The target was a YkgJ family cysteine cluster protein from Gammaproteobacteria.

Target sequence: MTNKKKAGKAVKAIKITPENKCSLCTGTKCCQYITLHIDTPRSMADFDTLLWQVSHRNIQFYKDSDGWFMLVVGAPCEHITEMGQCGIYAVRPMICRGYSNDECEFDSSAEEGFDLFFDSYKTLDDYCRKRYKKWDKRFKKLVGK

Starting minibinder sequence: SDALIRELEALVKEFVRDRAGDRYRVNLELLENDDDPDGRPHISLAVSPADRPSTNPADADVPVEGRSRDEMLADLEAKARAAVEELAAQ

This is the structural model for those sequences.
């Protein structure tokens, strides 16, 4: 990451991120979402499953040089206080201790630092149709799964 | 494996950056071939404009079976150049 300008801008995934922004910010984006590393999708069946998942509210996917990740957005941490601070700062999980204020603001996530980003059925479906010539006929091939 | 694909991806990203700057995103994936009944994989190259979502890349496939790393890289670089030219003509 970036950056910084890494800046993101606009969107995200990001690696929002590093030091202590939870204690200094007003509820940064890092406390509003989580990321989960996922196995690299390789088959039409893998991508069809991602279509199901991305069709759910607040589920997105991105890929960068570290691999593929599910992004769960709009998922505010239960420990964010009304003042936008971490109510368990002294005992926060280790992953929270690794984040920095200068990168968390991203939304940049979708556009900066990602090789691929999908925030809807349509965006992932369009990508799959481009990468698999038989994508629109996949249902016959996948029936035995 | 993933390590090889990420290495090749980094090299192709550098190749594209040297020719066209940061105007394009490059993605390599090892994908199962949808025309192969056994699903044997190929390297799928995707190049897309950096200022837009990655939903409509210019794409190409590079065979893996029987190829050395250097052979795959040369093929990928040739196809990445062609993809950039295709996108620039749009």
């Amino acid at each position: 990451m970036t950056n910084k300008k890494k800046a993101g801008k606009a969107v995200k995934a990001i690696k929002i991120t590093p030091e202590n922004k939870c204690s200094l910010c007003t509820g940064t984006k890092c406390c509003q979402y989580i990321t989960l590393h996922i196995d690299t999708p390789r088959s039409m069946a893998d991508f069809d499953t991602l279509l199901w998942q991305v069709s759910h509210r607040n589920i997105q996917f991105y890929k960068d040089s570290d691999g593929w990740f599910m992004l769960v957005v709009g998922a505010p941490c239960e420990h964010i206080t009304e003042m936008g601070q971490c109510g368990i700062y002294a005992v926060r999980p280790m992953i929270c201790r690794g984040y920095s204020n200068d990168e968390c603001e991203f939304d940049s996530s979708a556009e900066e630092g990602f090789d691929l980003f999908f925030d809807s059925y349509k965006t992932l479906d369009d990508y799959c149709r481009k990468r698999y010539k038989k994508w629109d006929k996949r249902f016959k091939k996948l029936v035995g799964k | 494996s993933d390590a090889l694909i990420r290495e090749l991806e980094a090299l192709v990203k550098e190749f594209v950056r040297d020719r066209a700057g940061d105007r394009y995103r490059v993605n390599l994936e090892l994908l199962e071939n949808d025309d192969d009944p056994d699903g044997r994989p190929h390297i799928s190259l995707a190049v897309s404009p950096a200022d837009r979502p990655s939903t409509n890349p210019a794409d190409a496939d590079v065979p893996v079976e029987g190829r050395s790393r250097d052979e795959m890289l040369a093929d990928l670089e040739a196809k990445a150049r062609a993809a950039v030219e295709e996108l620039a003509a749009q």

All structures and binding outcomes described here came from prediction, and none was measured.

## Variant 1: R25E

R25E ranked far lower than the starting design, which remained the incumbent. Arg25, on the binder's first strand, had hydrogen-bonded to the backbone of target Glu111 and Phe114. With glutamate there, the binder could not be placed reliably. Glutamate cannot donate hydrogen bonds to backbone carbonyls, and its charge probably suited this acidic stretch of the target poorly.

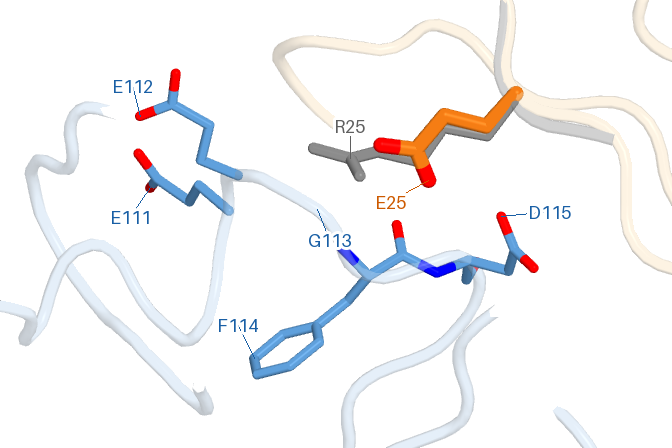
R25E laid onto the earlier design's pose, with the old side chain in gray, the new one in orange and target residues Glu111 to Asp115 in blue. Only one of the repeated predictions is pictured each time, with dashes for its possible hydrogen bonds; only those that persist from model to model count as bonds in the text.

## Variant 2: S54P+D59L

S54P+D59L was predicted to be advantageous and became the incumbent. In a binder loop, Ser54 had touched target Leu116 and hydrogen-bonded to the Phe117 backbone. Proline lay against the whole target segment from Phe114 to Phe117 and made a main-chain hydrogen bond with Phe117. On the binder's third strand, Leu59 gave up the aspartate's salt bridge to target Lys130 but nestled against Tyr127, Lys130 and Arg131. Both substitutions plausibly buried more nonpolar surface, although their contributions could not be separated.

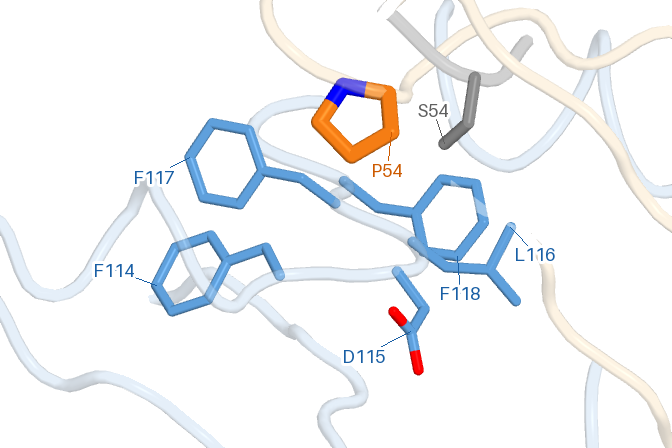
S54P beside target residues Phe114 to Phe118.

## Variant 3: R25E

On the new incumbent, R25E was predicted to be severely damaging and was not kept. Binder Arg25 had here reached the backbone of target Glu112 as well as Glu111 and Phe114, and its replacement again left no dependable model of the complex. The added packing at binder positions 54 and 59 evidently could not offset the charge reversal.

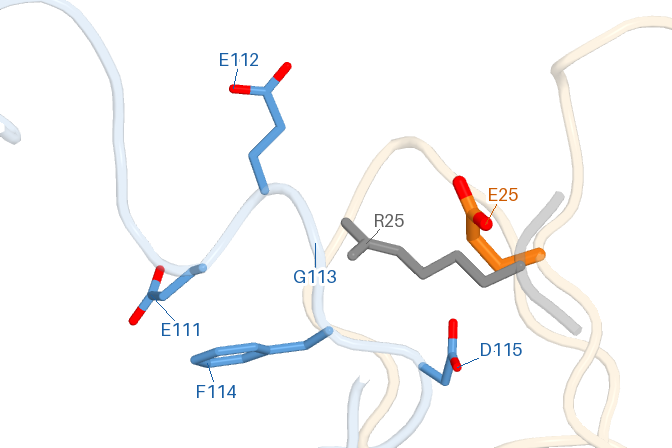
R25E with target residues Glu111 to Asp115.

## Variant 4: D2T+P57L

D2T+P57L ranked lower, so the incumbent stood. In the binder's first helix, Thr2 made a hydrogen bond to target Arg42 where aspartate had made a salt bridge. In the binder loop, Leu57 retained proline's contact with target Tyr127 but not its backbone hydrogen bond to Lys130. Nearby, binder Pro53, Pro54 and Thr55 each lost an interaction with target Phe117. Pro57 may have held the loop in shape, though either substitution could have caused the decline.

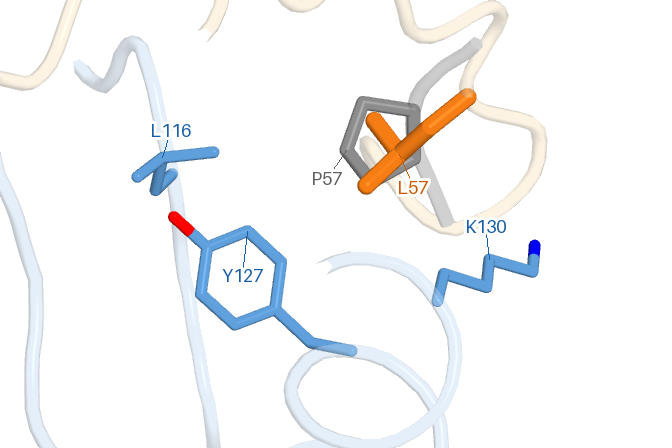
P57L near target Leu116, Tyr127 and Lys130.

## Variant 5: H42V

H42V ranked higher and was carried forward. On the binder's second strand, histidine and valine alike only grazed target Arg131, so local contacts did not explain the gain. Elsewhere, binder Asp34 and Asp35 acquired hydrogen bonds to the backbone of target Met44 and Lys133, respectively, and Asp35 met target Tyr132. Valine favors β-strands and may have helped indirectly by steadying the sheet.

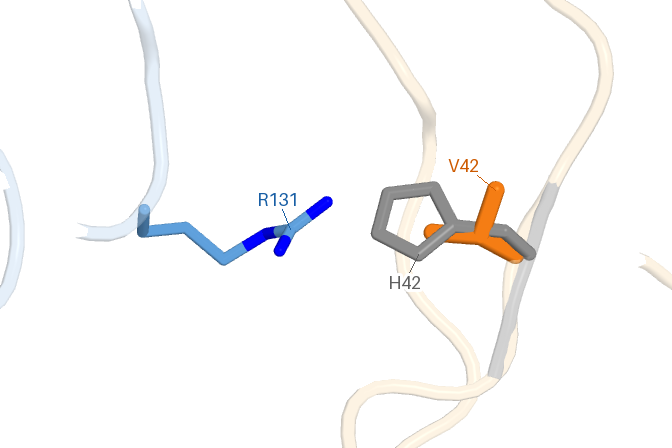
H42V and target Arg131.

## Variant 6: R25H+D35W

The pair R25H+D35W was predicted to be damaging and was set aside. Binder His25 kept the hydrogen bond to the target Phe114 backbone and rested against Phe114 and Asp115, but lacked arginine's bonds to Glu111 and Glu112, probably because it was shorter. In a binder loop, Asp35 had engaged target residues Tyr132 to Lys134, whereas tryptophan lay against Met44, Ala45, Asp48, Arg138 and Lys141. Binder Leu30 also lost its backbone hydrogen bond to target Arg42. The new packing apparently did not repay the polar losses.

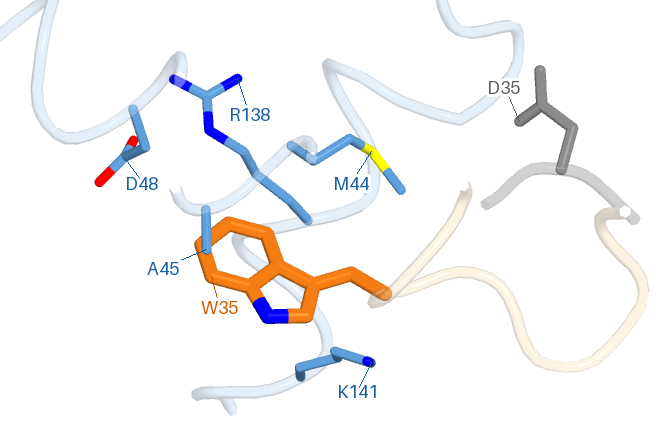
D35W, with the old binder laid onto the new pose, among target Met44, Ala45, Asp48, Arg138 and Lys141.

## Variant 7: L31Q+P54K

The incumbent also held against L31Q+P54K, which ranked lower. Leu31, on the binder's first strand, had sat against target Arg42, Phe47 and Arg131. Glutamine added hydrogen bonds to target Tyr132 and the Pro41 backbone but let go of Phe47. Binder Lys54 preserved the main-chain bond with target Phe117 while losing proline's packing against Phe114 and Phe117, and binder Arg25 lost its bonds to target Glu111 and Phe114. Reduced contact with aromatic residues at both sites was a plausible cost.

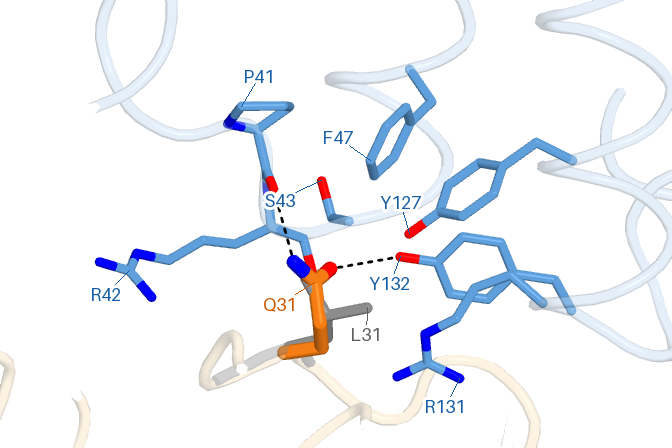
L31Q amid target residues including Pro41, Arg42, Phe47, Arg131 and Tyr132.

## Variant 8: P53Y+D61E

P53Y+D61E was predicted to be damaging and was dropped. In the binder loop, Tyr53 maintained proline's contact with target Phe117 and added one with Glu111. On the binder's third strand, Glu61 formed the same salt bridge to target Arg131 as aspartate had. These contacts did not account for the result, although greater flexibility at either position might have contributed.

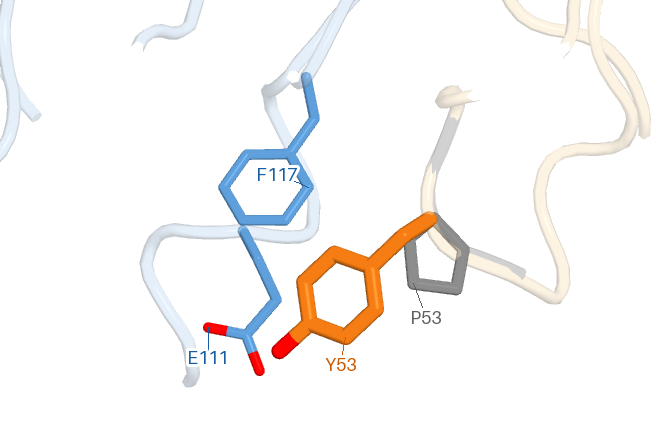
P53Y next to target Glu111 and Phe117.

## Variant 9: E9M+D34S

Combining the substitutions E9M+D34S gave a lower rank and left the incumbent in place. Glu9, in the binder's first helix, had formed a salt bridge with target Lys63 while lying near the like-charged Asp115. Methionine hardly reached Lys63, which paired with binder Glu29 instead. Binder Ser34 still touched target Met44 and Tyr132, but without aspartate's hydrogen bonds to Met44 and Lys141. The lost polar contacts may have outweighed any relief from repulsion.

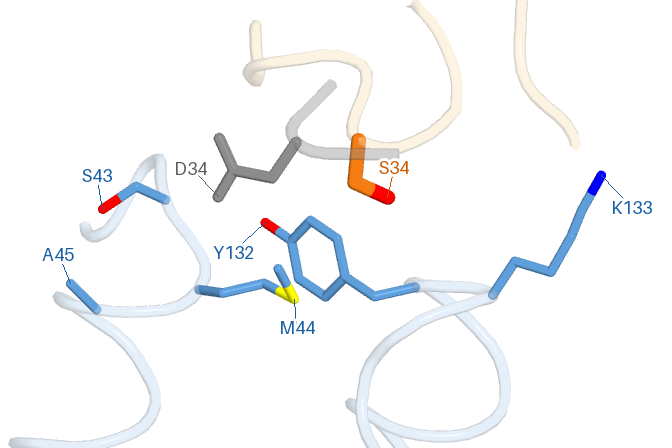
D34S with target Ser43, Met44, Ala45, Tyr132 and Lys133.

## Variant 10: S44D+P54L

S44D+P54L ranked far lower and was discarded. On the binder's second strand, Asp44 kept serine's contact with target Arg131, adding a salt bridge to it and a hydrogen bond to Tyr127. Binder Leu54, however, touched only target Phe114, giving up proline's packing along Asp115 to Phe117 and the main-chain hydrogen bond. Loosening of this loop seemed the likelier cause, but neither substitution was tested alone.

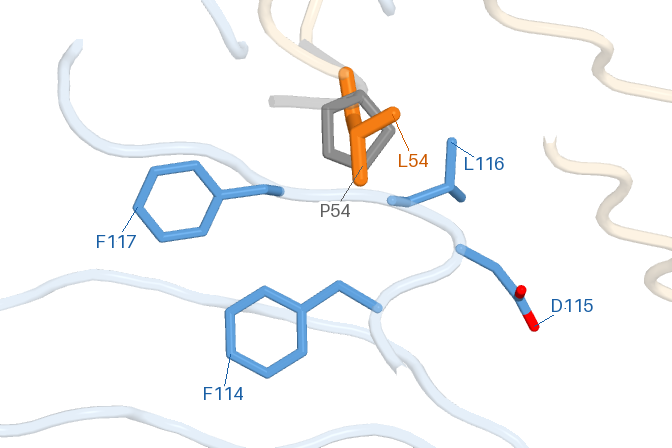
P54L alongside target residues Phe114 to Phe117.

## Variant 11: N56D

N56D was predicted to be tolerated, ranking about level with the incumbent without replacing it. The hydrogen bond from binder loop residue Asn56 to target Lys130 became a salt bridge. The extra attraction may have been balanced by the cost of drawing a charged group away from water.

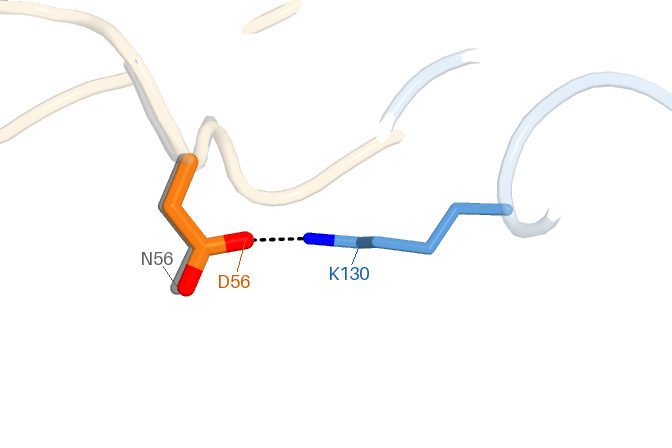
N56D and target Lys130.

## Variant 12: P57D

The single substitution P57D was predicted to be severely damaging, and proline was retained. Binder Pro57 had rested against target Leu116 and Tyr127, with a backbone hydrogen bond to Lys130, whereas aspartate made no persistent contact. Binder Asn56 now touched target Tyr127, but binder Pro53 parted from target Phe117. Together with the earlier leucine variant, this suggested that proline supplied both a nonpolar surface and a useful loop geometry.

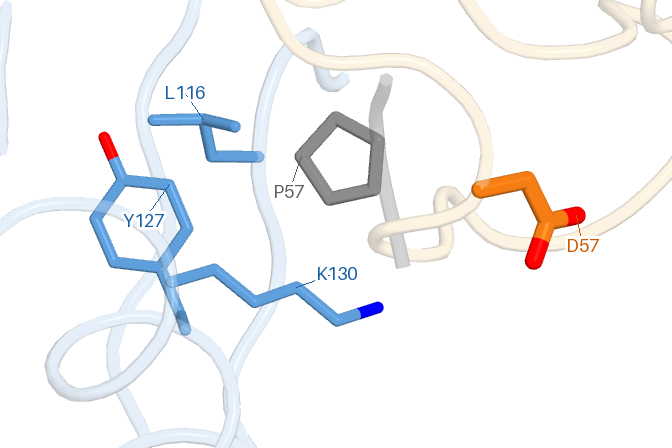
P57D with target Leu116, Tyr127 and Lys130.

## Variant 13: P54H+N56Y

P54H+N56Y ranked far lower than the incumbent and went no further. Binder His54 contacted only target Phe117, without proline's broader packing or main-chain bond. Binder Tyr56 exchanged asparagine's hydrogen bond to target Lys130 for one to Asp126 and leaned on both residues. Binder Arg25, Asn27 and Pro53 also lost contacts. As with leucine at position 54, a larger side chain may have unseated the loop, though the tyrosine could have shared responsibility.

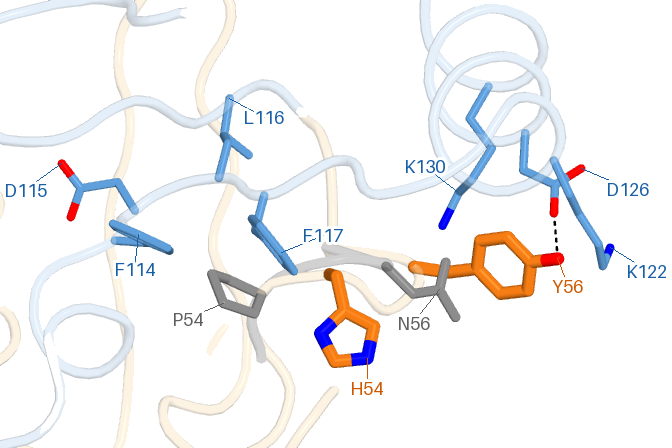
P54H+N56Y with target residues Phe114 to Phe117, Lys122, Asp126 and Lys130.

## Variant 14: L30M+L59F

L30M+L59F was predicted to be damaging and was not adopted. Met30, on the binder's first strand, kept the backbone hydrogen bond to target Arg42. Binder Phe59 met target Tyr127, Lys130 and Arg131, just as leucine had. The losses lay elsewhere, between binder Arg25, Pro53 and Pro57 and target Glu111, Phe117 and Leu116, respectively. The bulkier ring might have nudged the binder, but contacts at the substituted sites offered no explanation.

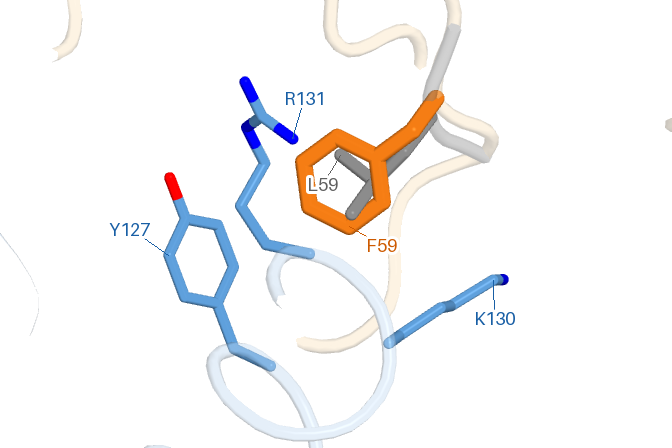
L59F against target Tyr127, Lys130 and Arg131.

## Variant 15: N27D+L31I

With N27D+L31I, the design ranked lower and the incumbent was unchanged. On the binder's first strand, Asp27 turned asparagine's hydrogen bond to target Lys63 into a salt bridge, but brought negative charge close to Asp115. Binder Glu9 lost its pairing with Lys63, while binder Glu29 left target Trp68 for Thr40, Arg42 and Lys63. Binder Ile31 kept leucine's contact with target Arg131 but not with Arg42 or Phe47. Crowded acidic groups, a poorer fit of the β-branched side chain, or both could have been responsible.

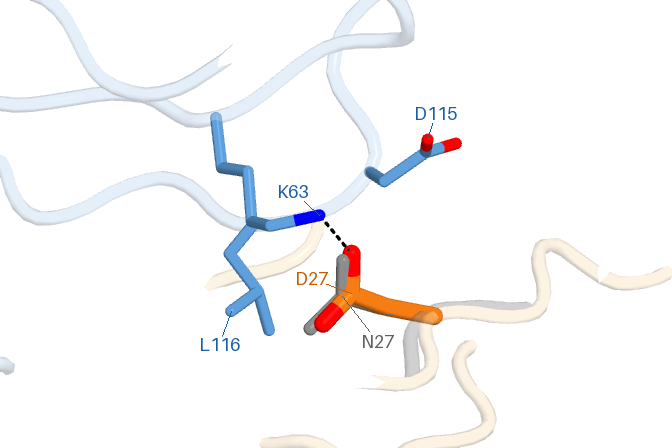
N27D near target Lys63, Asp115 and Leu116.

## Variant 16: N27A+L28V

N27A+L28V was predicted to be advantageous and took over as the incumbent. Binder Ala27 stayed against target Lys63 and Leu116, shedding asparagine's hydrogen bond to Lys63 and its contact with Asp115. Binder Glu29 gained packing and a salt bridge with that lysine, while binder Glu9 kept its own bridge. Neither leucine nor valine at binder position 28 had lasting contact with the target. Alanine may have made room around the lysine, and valine may have favored the strand, but their effects were not isolated.

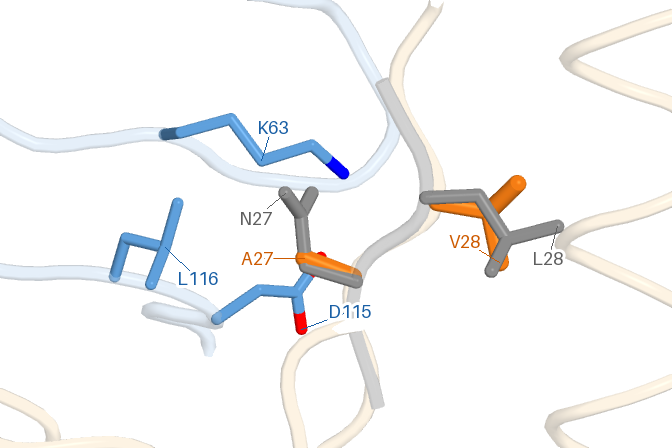
N27A+L28V with target Lys63, Asp115 and Leu116.

## Variant 17: S48R+D61K

S48R+D61K ranked lower than the new incumbent and was not kept. Ser48, on the binder's second strand, had only brushed target Asp115. Arginine hydrogen-bonded to the backbone of target Phe114 and Asp115, but binder Arg25 and Pro54 lost contacts in that same segment, suggesting competition for it. Binder Lys61 replaced aspartate's salt bridge to target Arg131 with a presumably repulsive meeting of positive charges.

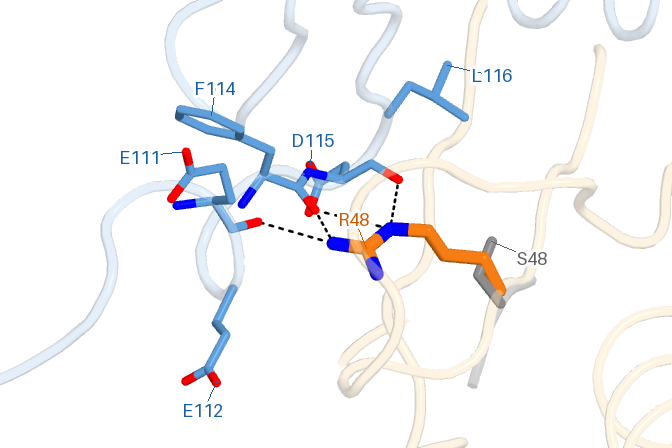
S48R beside target Glu111, Glu112, Phe114, Asp115 and Leu116.

## Variant 18: D2P+E9K

D2P+E9K was predicted to be severely damaging, leaving the incumbent in place. Binder Pro2 lost aspartate's salt bridge to target Arg42 and found no stable contact. Binder Lys9 reversed glutamate's relationships, pairing with target Asp115 while sitting near the like-charged Lys63. The first helix thus lost its links to both basic target residues, for which the new salt bridge apparently did not compensate.

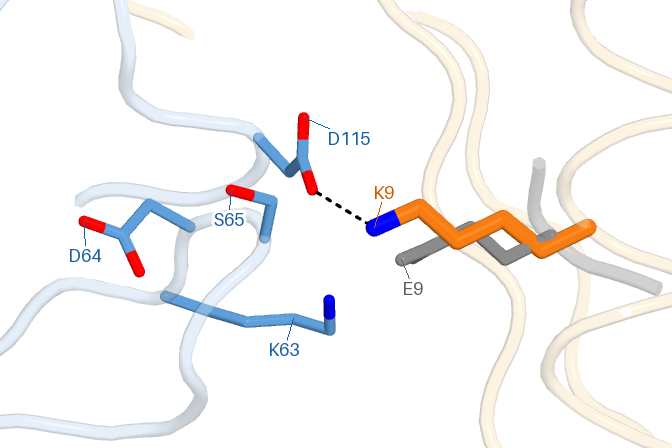
E9K with target Lys63, Asp64, Ser65 and Asp115.

## Final design and target preferences

The best design overall was variant 16, which carried N27A+L28V+H42V+S54P+D59L. It ranked far higher than the start, and its interface was predicted with confidence.

Final sequence: SDALIRELEALVKEFVRDRAGDRYRVAVELLENDDDPDGRPVISLAVSPADRPPTNPALADVPVEGRSRDEMLADLEAKARAAVEELAAQ

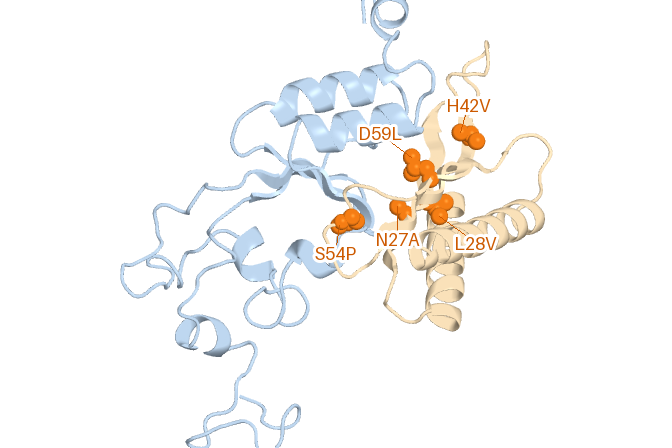
The whole final complex, with the target in pale blue, the binder in pale orange and side chains that differ from the start as orange spheres.

The predictions most clearly favored arginine at binder position 25, donating hydrogen bonds to the backbone of target Glu111, Glu112 and Phe114, and proline at binder position 57, against target Leu116 and Tyr127. An acidic replacement at either position was enough to lower the rank sharply. Valine was also preferred over histidine at binder position 42, despite scant target contact.

With the less certain support of paired substitutions, the predictions favored nonpolar binder residues of particular shapes: Pro54 along target Phe114 to Phe117, Leu59 against target Tyr127, Lys130 and Arg131, Leu31 against target Arg42 and Arg131, and a small Ala27, accompanied by Val28, beside target Lys63. They also favored acidic partners for the target's basic residues, with binder Asp2 facing Arg42, binder Glu9 and Glu29 facing Lys63, and binder Asp61 facing Arg131. The backbone of binder Leu30 and Glu32 supplied further hydrogen bonds to target Arg42, and binder position 56 accepted asparagine or aspartate.

The predictions disfavored variants that reversed the binder's charges, replaced its loop prolines, or put bulky aromatic residues at its positions 35, 53, 56 or 59, even when new contacts appeared.